# Computed sequence changes at an antibody–transposase interface

The target is a bacterial transposase, and the sequence shown may be a single domain of it.

Target sequence: MELYGGIDLHSNNNVVVLTDEQDQMLLRRRLLNRLDRVLEELEPYREDIKGLVVESTYNWYQYWLVDSLIEAGF

Starting antibody Fv, with heavy-chain (H:) and light-chain (L:) residues each numbered sequentially from the start of their chain: VH: EVQLQQSGAELVKAGASVKLSCPASGLTSGYNWAHWVKQRPEQGLEWIGRILLKNGYKKFDPKFQGKATITADTSSNTAYLQLSSLTSEDTAVYYCARTVATIRDYWGQGTTLTVSS VL: DIQMTQSSSSFSVSLGDRVTITCKATEDIDEYLAWYQQKPGSAPRLLISGASTLQTGVPSRFSGSGSGKDYTLSITSLQTEDVATYYCQQDYSSAWTFGGGTKLEIK

Predicted complex (target, then binder):
């Protein structure tokens, strides 16, 4: 089973989405710039997540988030 | 059609343990959550915890740690609630609810547990 | 943990009334708020999710609103079948938290 995620980083609307191989949505959450909440929402699916795409208009926030996800084992 | 048929009513002596079941049919995704909710007679709803059927990832309300154990059988799409060291405070209806993603929940009919002295 | 408070435990109401039930969270739950209806002997029934999204099969006289910490459920033109207990519930954290419930009674 393969899951793919997207994280859309806009200053006022950070959305986390996970979908399966059939494009069925398993998770869609708006999170308030809280790394702990992002990690908590992803943790149940950790072993099945095959890729995460991070999209942002601010490179420093994207860099920070990507480093934090890698440090947590994503 | 999603259907949840919770196990039948239980009359159990104080000090014993009980295991309640919540099989689901019509839920094809293993990425469904089972929630357990307690309701004492004439009282409100208390969330006990949840489990992801696919892999057993779970979370509990801290006040039920040591009292409740939630487990799942992925192959039968069944969630279980085990309650230990039963007292009169455990007399309640126990609901199972299943959720997928952020959309609709499905509720079982509830299982009535009566703890006798 | 996020706590949910419903300020009134019961209302005595008349048929045809407009009823407003309130619910307050201890922190901002970003509209991750559900309303349930429960009648004696039955499981809770989901009426509204996401603070304002009416579920399929729920009469249009039910509506929800609110943001941040403060939420309301409104029933216009109350009917006899609306006599029930109503619970709010947050789904913002990974744990569910229910309000204490508000029981409607016809006078």
């Amino acid at each position: 089973m393969e899951l793919y995620g997207g994280i859309d980083l806009h200053s006022n609307n950070n959305v986390v989405v996970l979908t399966d191989e059939q494009d069925q949505m398993l998770l869609r959450r708006r999170l308030l710039n809280r790394l702990d909440r992002v990690l908590e929402e992803l943790e149940p699916y950790r072993e099945d997540i095959k890729g995460l795409v991070v999209e942002s208009t601010y490179n420093w926030y994207q860099y920070w988030l990507v480093d934090s996800l890698i440090e947590a084992g994503f | 059609e999603v259907q949840l048929q919770q196990s039948g009513a239980e009359l159990v002596k104080a000090g014993a343990s009980v295991k309640l079941s919540c099989p689901a049919s019509g839920l094809t995704s293993g990425y469904n959550w089972a929630h357990w909710v307690k309701q004492r007679p004439e009282q409100g709803l208390e969330w006990i915890g949840r489990i992801l059927l696919k892999n057993g990832y779970k979370k509990f309300d801290p006040k039920f740690q040591g009292k409740a154990t939630i487990t799942a059988d992925t192959s039968s799409n069944t969630a279980y609630l085990q309650l230990s060291s039963l007292t009169s405070e455990d007399t309640a209806v126990y609901y199972c609810a299943r959720t997928v993603a952020t959309i609709r929940d499905y509720w079982g009919q509830g299982t009535t547990l009566t703890v006798s002295s | 943990d996020i706590q949910m408070t419903q300020s009134s435990s019961s209302f005595s109401v008349s048929l045809g009334d407009r009823v407003t039930i309130t619910c307050k969270a201890t922190e901002d739950i970003d509209e991750y708020l559900a309303w349930y209806q429960q009648k004696p002997g039955s499981a809770p029934r989901l009426l509204i999710s996401g603070a304002s999204t009416l579920q399929t099969g729920v009469p249009s006289r039910f509506s929800g609103s609110g943001s941040g910490k403060d939420y309301t459920l409104s029933i216009t033109s109350l009917q006899t079948e609306d006599v029930a207990t109503y619970y709010c519930q947050q789904d913002y954290s990974s744990a569910w938290t229910f309000g204490g419930g508000t029981k409607l009674e016809i006078k």

The structures, contacts and outcomes described here all come from a structural model; they are plausible predictions, and none has been verified by measurement.

## Around P44 and the arginine strand

Trial 1 combines H:L52Y in CDR-H2 with L:D91E in CDR-L3. In the starting design, which serves as the first template, H:L52 packs against the target's P44. L:D91 bonds to the target's R29 twice over, through a backbone hydrogen bond and through a side-chain salt bridge. The pair is predicted to destabilize the complex, so the template stays unchanged. The model places neither new side chain reliably, which leaves no contacts to compare. Tyrosine is bulkier than leucine and may fit less well beside P44, but the two mutations are not separated.

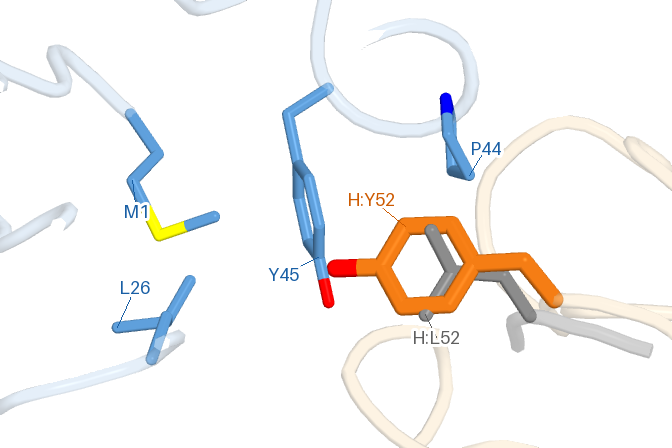
Close-up of H:L52Y near target residues M1, L26, P44 and Y45, with the old side chain in gray, the new one in orange and the target's residues in blue. These views use one predicted model apiece and draw its polar contacts as dashes; some don't hold up in repeat predictions, and the text doesn't count them.

Trial 2 pairs H:A101Y in CDR-H3 with L:Y92F in CDR-L3. H:A101 makes a small contact with the target's L26, while the backbone of L:Y92 hydrogen-bonds to the target's R29 and R37. In silico, the double mutant is level with the template, which is kept. H:Y101 now reaches both M25 and L26 of the target. L:F92 retains the backbone bond to R29 and packs on L32 and R37, but its backbone bond to R37 is gone. L:D30 also comes to rest against L32. The added nonpolar packing may offset the lost hydrogen bond.

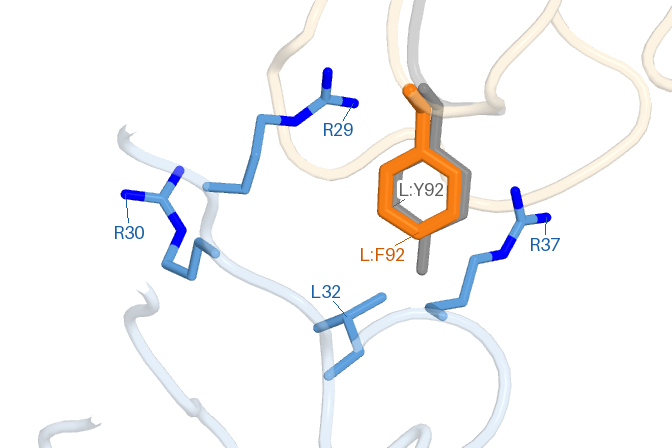
Close-up of L:Y92F near target residues R29, R30, L32 and R37.

Trial 3 brings together H:W33F in CDR-H1 and H:A101N in CDR-H3. H:W33 packs on the target's P44 and hydrogen-bonds to its Y45; H:A101 again sits on L26. No real change in stability is predicted, and the template stands. H:F33 still covers P44 but has no bond to Y45, and H:N101 makes only slight contact with M25 and L26. The salt bridge from L:D91 to the target's R29 also disappears. An aromatic ring remains on the proline, which may be why the smaller side chain is tolerated.

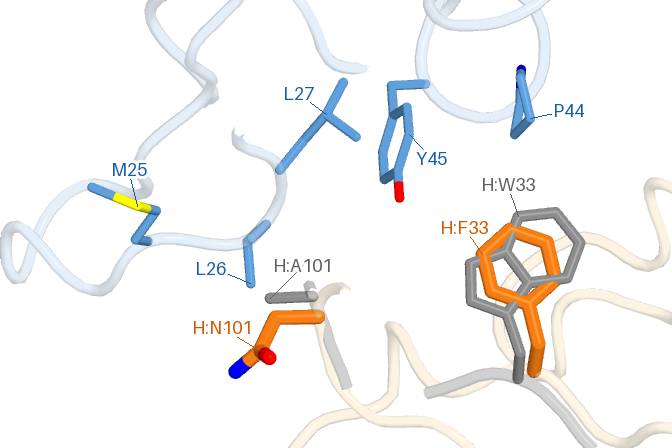
Close-up of H:W33F and H:A101N near target residues M25, L26, L27, P44 and Y45.

Trial 4 makes four mutations: H:Y57F in CDR-H2, H:A101N and H:T102D in CDR-H3, and L:S94P in CDR-L3. H:Y57 packs on the target's E43 and P44, H:A101 on L26, and H:T102 lies loosely near R28 and R29. L:S94 hydrogen-bonds to the target's E40. This combination outperforms the template in silico, and all four mutations are carried forward. H:F57 holds the same packing as the tyrosine did. H:N101 touches M25 and L26 lightly, H:D102 has slight contact with L26, R28 and R29, and L:P94 packs on E40 in place of the hydrogen bond. The salt bridge between L:D91 and R29 is lost. These modest shifts do not explain the gain, and no single mutation can be credited with it.

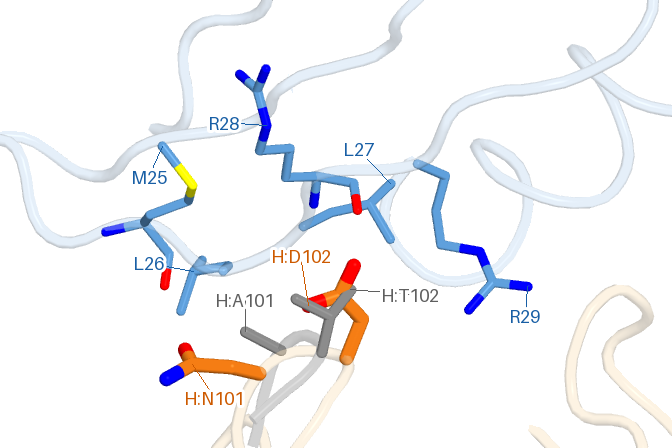
Close-up of H:A101N and H:T102D near target residues M25, L26, L27, R28 and R29.

## CDR-H2 over P44

Trial 5 changes H:N55F in CDR-H2 and L:E27Q in CDR-L1. The side chain of H:N55 hydrogen-bonds to the backbone of the target's P44, whereas L:E27 has no lasting contact with the target. The predicted effect is strongly destabilizing, and the template is retained. Neither replacement is placed with confidence. Phenylalanine cannot make the asparagine's side-chain hydrogen bond, which is a likely part of the loss, although L:E27Q was changed at the same time.

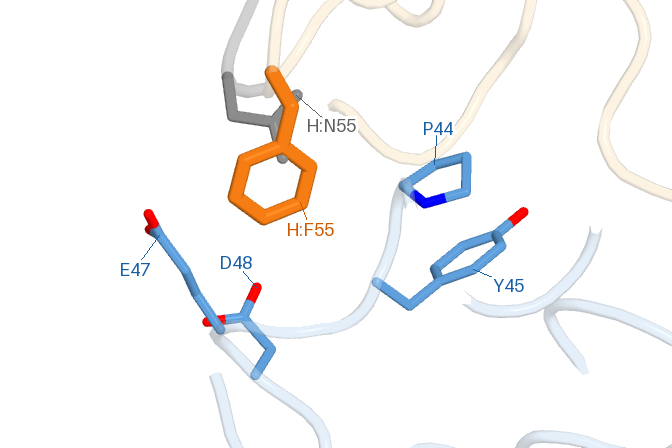
Close-up of H:N55F near target residues P44, Y45, E47 and D48.

## CDR-L3 and the heavy-chain aromatics

Trial 6 tests one mutation, L:Y92K. In the current template the backbone of L:Y92 hydrogen-bonds to the target's R29 and R37, and its side chain hydrogen-bonds to the backbone of L32. The lysine variant underperforms in silico and is not adopted. Only the backbone bond to R29 survives, and the neighboring L:P94 no longer packs on E40. A positive side chain placed among the target's arginines probably meets charge repulsion.

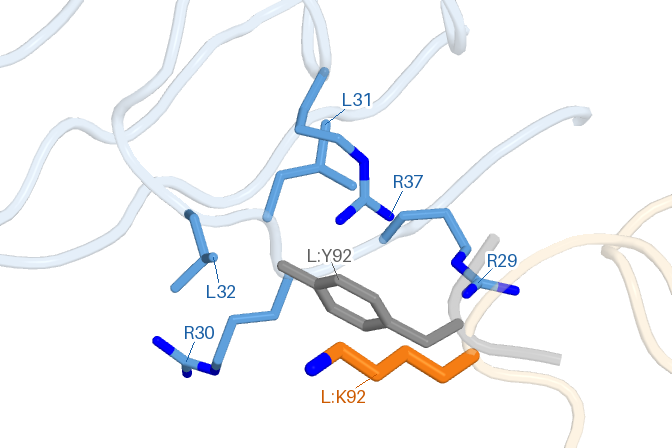
Close-up of L:Y92K near target residues R29, R30, L31, L32 and R37.

Trial 7 alters four positions: H:W33T, H:F57Y, L:D30A and L:P94S. Two of these, H:F57Y and L:P94S, restore starting residues. H:W33 packs on the target's P44 and bonds to Y45, while H:F57 packs on E43 and P44. L:D30 holds the target's R30 through a backbone hydrogen bond and a salt bridge, and L:P94 packs on E40. The model predicts roughly equal stability, so none of the four enters the template. H:T33 has no steady contact, but H:Y57 packs just as the phenylalanine did. L:A30 keeps the backbone bond without the salt bridge, and L:S94 both packs on and hydrogen-bonds to E40. Elsewhere, L:D28 now meets L32 and L:Y92 packs on R37. These new contacts may make up for those lost at H:33 and L:30.

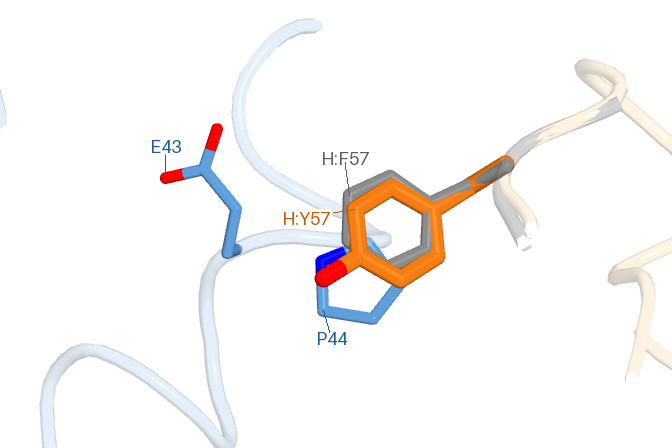
Close-up of H:F57Y near target residues E43 and P44.

Trial 8 replaces H:Y31S, H:N101S, L:Y92L and L:P94F together. H:Y31 has the broadest contact of the four, packing on the target's M1, L3, L26, Y45 and D48 and hydrogen-bonding to D48. H:N101 lightly touches M25 and L26, L:Y92 makes its backbone bonds to R29 and R37 and its side-chain bond to L32, and L:P94 packs on E40. The set is predicted to destabilize the complex, and the template remains as it was. None of the new side chains has a dependable position. Serine is much too small to replace the tyrosine's packing at H:31, a plausible contributor that this trial cannot isolate.

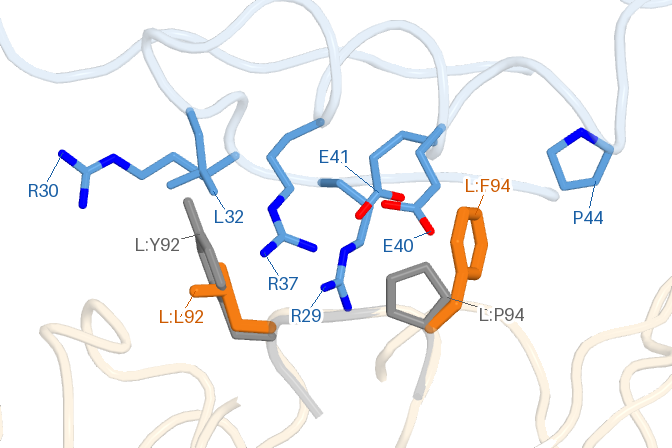
Close-up of L:Y92L and L:P94F near target residues R29, R30, L32, R37, E40, E41 and P44.

## CDR-H2, CDR-L3 and CDR-H3

Trial 9 returns to CDR-H2 with H:N55D and H:F57M. H:N55 supplies the side-chain hydrogen bond to the backbone of the target's P44, and H:F57 packs on E43 and P44. Together the mutations underperform the template in silico and are set aside. The model settles on no clear position for either one. Aspartate adds negative charge close to a target region that is itself acidic, which may be unfavorable, but the loss of the aromatic ring at H:57 is an equally open explanation.

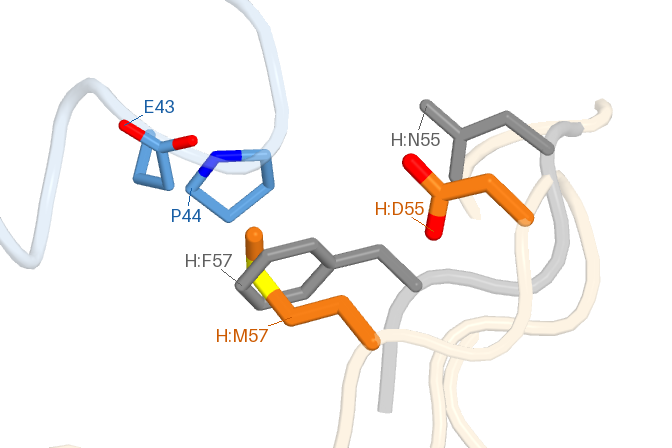
Close-up of H:F57M and H:N55D near target residues E43 and P44.

Trial 10 makes the single mutation L:Y92S. The tyrosine's contacts are the backbone hydrogen bonds to the target's R29 and R37 and the side-chain bond to the backbone of L32. Predicted stability is essentially unaltered, and the tyrosine stays in the template. L:S92 keeps both backbone bonds and loses the one to L32. The backbone may therefore supply much of what this position contributes.

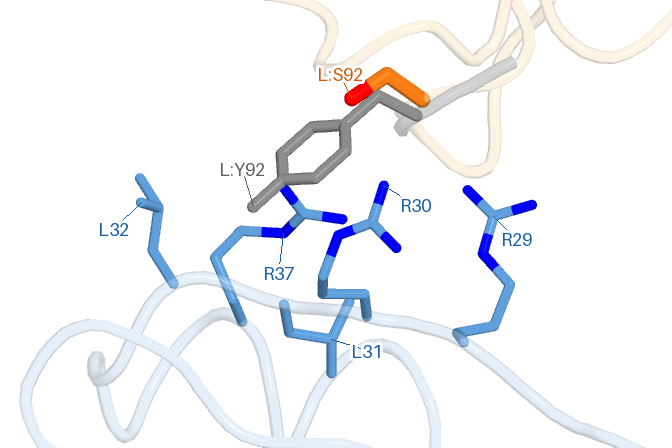
Close-up of L:Y92S near target residues R29, R30, L31, L32 and R37.

Trial 11 reverses a charge in CDR-H3 with H:D102R. H:D102 has only slight contact with the target's L26, R28 and R29. The variant neither gains nor loses appreciably in the model, and H:D102 is kept. H:R102 packs on R29 even though both carry positive charge, and L:Y92 now packs on R37. The extra packing may balance the repulsion between the two arginines.

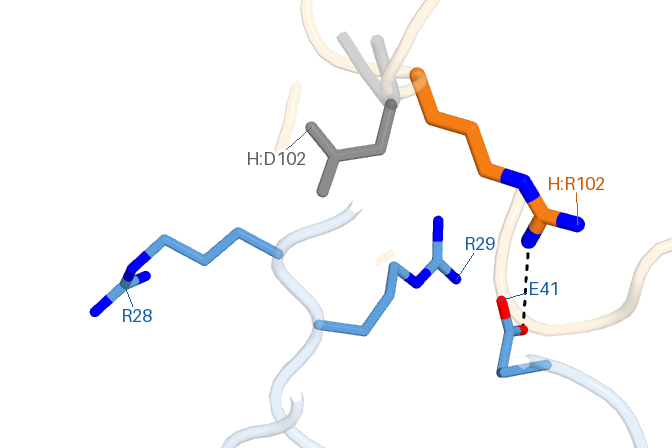
Close-up of H:D102R near target residues R28, R29 and E41.

## CDR-L1 and CDR-L3 along the arginines

Trial 12 removes one hydroxyl group with L:Y32F in CDR-L1. L:Y32 packs on the target's R29 and R30, and its side chain hydrogen-bonds to the backbone of R30. The mutation is predicted to destabilize the complex, so the tyrosine remains. L:F32 packs only on R29. The backbone bond from L:D30 to R30 is lost, as are the bonds from L:Y92 to L32 and R37, while L:E27 gains a salt bridge with R37. Phenylalanine cannot form the tyrosine's side-chain hydrogen bond, and this probably accounts for part of the penalty.

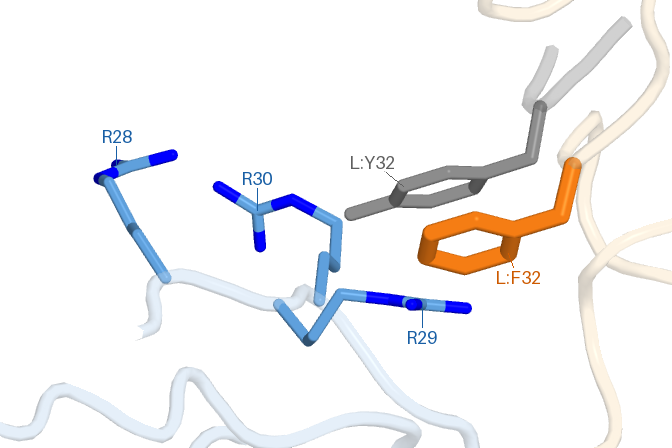
Close-up of L:Y32F near target residues R28, R29 and R30.

Trial 13 rewrites four consecutive CDR-L3 residues with L:D91S, L:Y92A, L:S93E and L:P94M. L:D91 has a backbone bond to the target's R29, and L:Y92 bonds to R29, R37 and L32 as before. L:S93 lies loosely near R29 and R37, and L:P94 packs on E40. The outcome is a predicted tie with the template, which is not replaced. L:S91 keeps the bond to R29, L:A92 has only slight contact with R29 and E41, and L:M94 packs on E40 and P44. L:E93 forms a salt bridge with R37, as does L:E27; H:K54 pairs with D48, and L:D28 packs on L32. Against this, L:D30 and L:Y32 both lose their hydrogen bonds to R30. The new pairings of opposite charge may offset those losses.

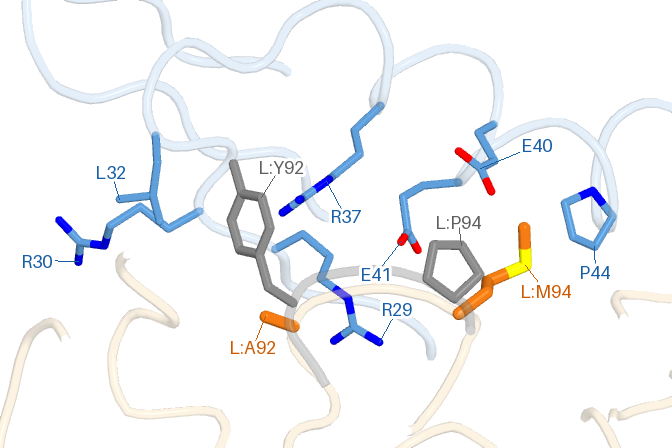
Close-up of L:Y92A and L:P94M near target residues R29, R30, L32, R37, E40, E41 and P44.

Trial 14 joins H:F57Q to L:Y32W, L:Y92D and L:P94W. H:F57 packs on the target's E43 and P44, and L:Y32 packs on R29 and R30 while bonding to the backbone of R30. L:Y92 holds R29, R37 and L32 through hydrogen bonds, and L:P94 packs on E40. The quadruple mutant is predicted to bind less well than the template and is not carried forward. All four new side chains lack a reliable placement. Glutamine gives up the aromatic packing at H:57, one possible cause among several.

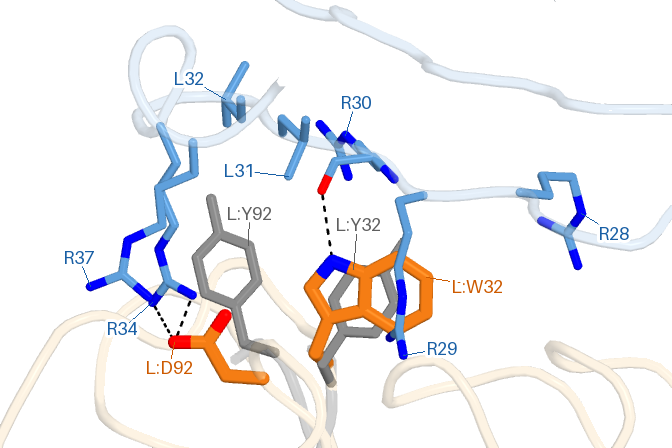
Close-up of L:Y92D and L:Y32W near target residues R28, R29, R30, L31, L32, R34 and R37.

## CDR-H2 near D48

Trial 15 applies H:K54R in CDR-H2 and H:T99V in CDR-H3. H:K54 has slight contact with the target's D48, and H:T99 has no steady contact with the target at all. The pair is predicted to stabilize the complex, and both mutations join the template. H:R54 forms a salt bridge with D48, while H:V99 still makes no steady contact. H:D102 also packs on L27, and L:Y92 on R37. The new pairing of opposite charges is a reasonable source of the gain, though a contribution from H:T99V cannot be excluded.

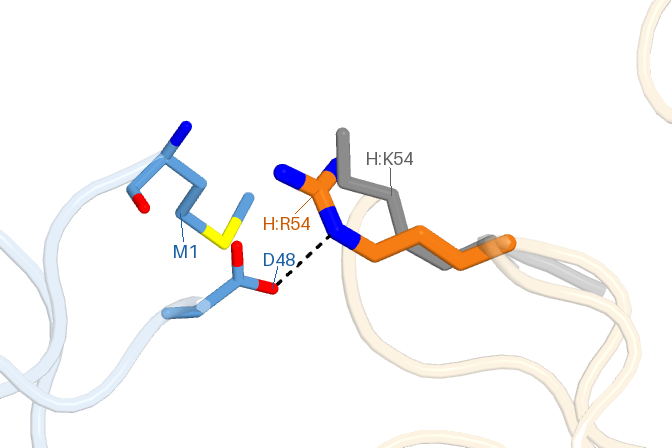
Close-up of H:K54R near target residues M1 and D48.

## CDR-L1 against R30 and L32

Trial 16 carries one mutation, L:D30V. L:D30 contacts the target's R30 in three ways: a backbone hydrogen bond, side-chain packing and a salt bridge. The valine variant outperforms the template in silico, and L:V30 is carried forward. It packs on R30 and L32, while the hydrogen bond and the salt bridge are gone. Nonpolar contact with L32 seems to be worth more here than the charge pairing it replaces.

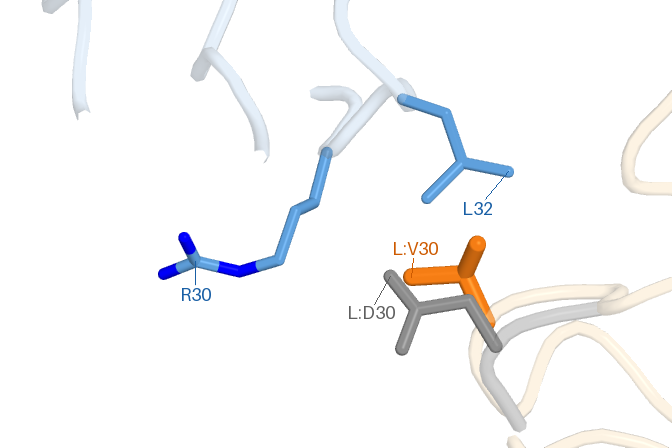
Close-up of L:D30V near target residues R30 and L32.

Trial 17 exchanges two light-chain tyrosines, L:Y32I and L:Y92L. L:Y32 packs on the target's R29 and R30 and bonds to the backbone of R30. L:Y92 makes backbone bonds to R29 and R37, packs on L31 and R37, and bonds through its side chain to the backbone of L32. A large destabilization is predicted, and the template keeps both tyrosines. L:I32 packs only on R30, and L:L92 has little more than slight contact with that residue. L:D91 regains its salt bridge with R29, but L:D28 no longer packs on L32. Neither aliphatic side chain can form a tyrosine's hydrogen bond, which probably contributes to the drop.

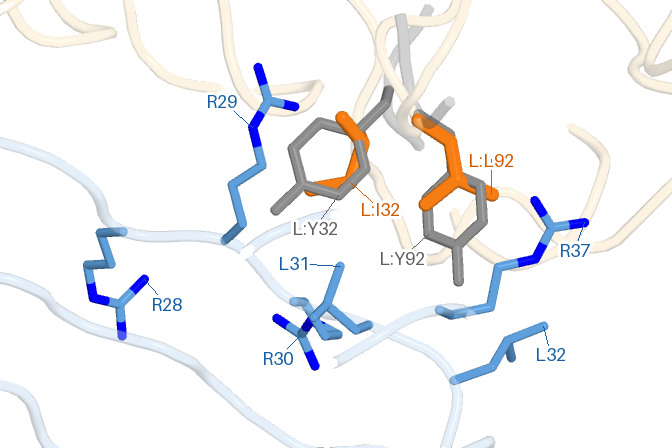
Close-up of L:Y92L and L:Y32I near target residues R28, R29, R30, L31, L32 and R37.

## The final complex

The best design overall is the template that emerges from trial 16. It differs from the starting design by H:K54R, H:Y57F, H:T99V, H:A101N, H:T102D, L:D30V and L:S94P.

Final design: VH: EVQLQQSGAELVKAGASVKLSCPASGLTSGYNWAHWVKQRPEQGLEWIGRILLRNGFKKFDPKFQGKATITADTSSNTAYLQLSSLTSEDTAVYYCARVVNDIRDYWGQGTTLTVSS VL: DIQMTQSSSSFSVSLGDRVTITCKATEDIVEYLAWYQQKPGSAPRLLISGASTLQTGVPSRFSGSGSGKDYTLSITSLQTEDVATYYCQQDYSPAWTFGGGTKLEIK

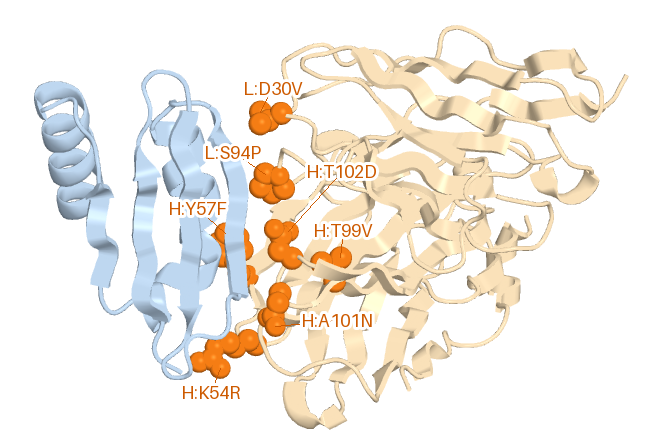
The whole final complex, with the target in pale blue, the binder in pale orange and the side chains that differ from the start as orange spheres.

This design is predicted to be far more stable in complex than the starting one, and the model has moderate confidence in its interface.

## What this target favors in a binder

The predictions favor a heavy chain that covers P44 and pairs with the acidic residues around it. At H:57 an aromatic side chain serves well, with tyrosine and phenylalanine making the same contacts; methionine and glutamine appear only in weaker combinations. Asparagine is the favored residue at H:55, where both phenylalanine and aspartate accompany losses, though never alone. Arginine at H:54 can pair with D48, and H:K59, never varied, pairs with E40. Tyrosine at H:31 fills a largely nonpolar site, and its one replacement, serine, belongs to a losing set. H:33 appears more tolerant, since phenylalanine and threonine both occur in combinations that hold level.

On the light chain, the clearest preference is for tyrosine at L:32, because removing its hydroxyl alone is predicted to be harmful. L:30 favors a small nonpolar side chain that reaches L32, as valine does. L:92 accepts serine but not lysine, so added positive charge beside R29 and R37 is best avoided there. L:94 accepts serine or proline against E40, while the bulky aromatics tried there appear only in losing sets. The lesson the model supports most directly is to keep the hydrogen bonds to the target's backbone, match its charged residues with opposite charges, and place nonpolar side chains where they can meet P44 and L32.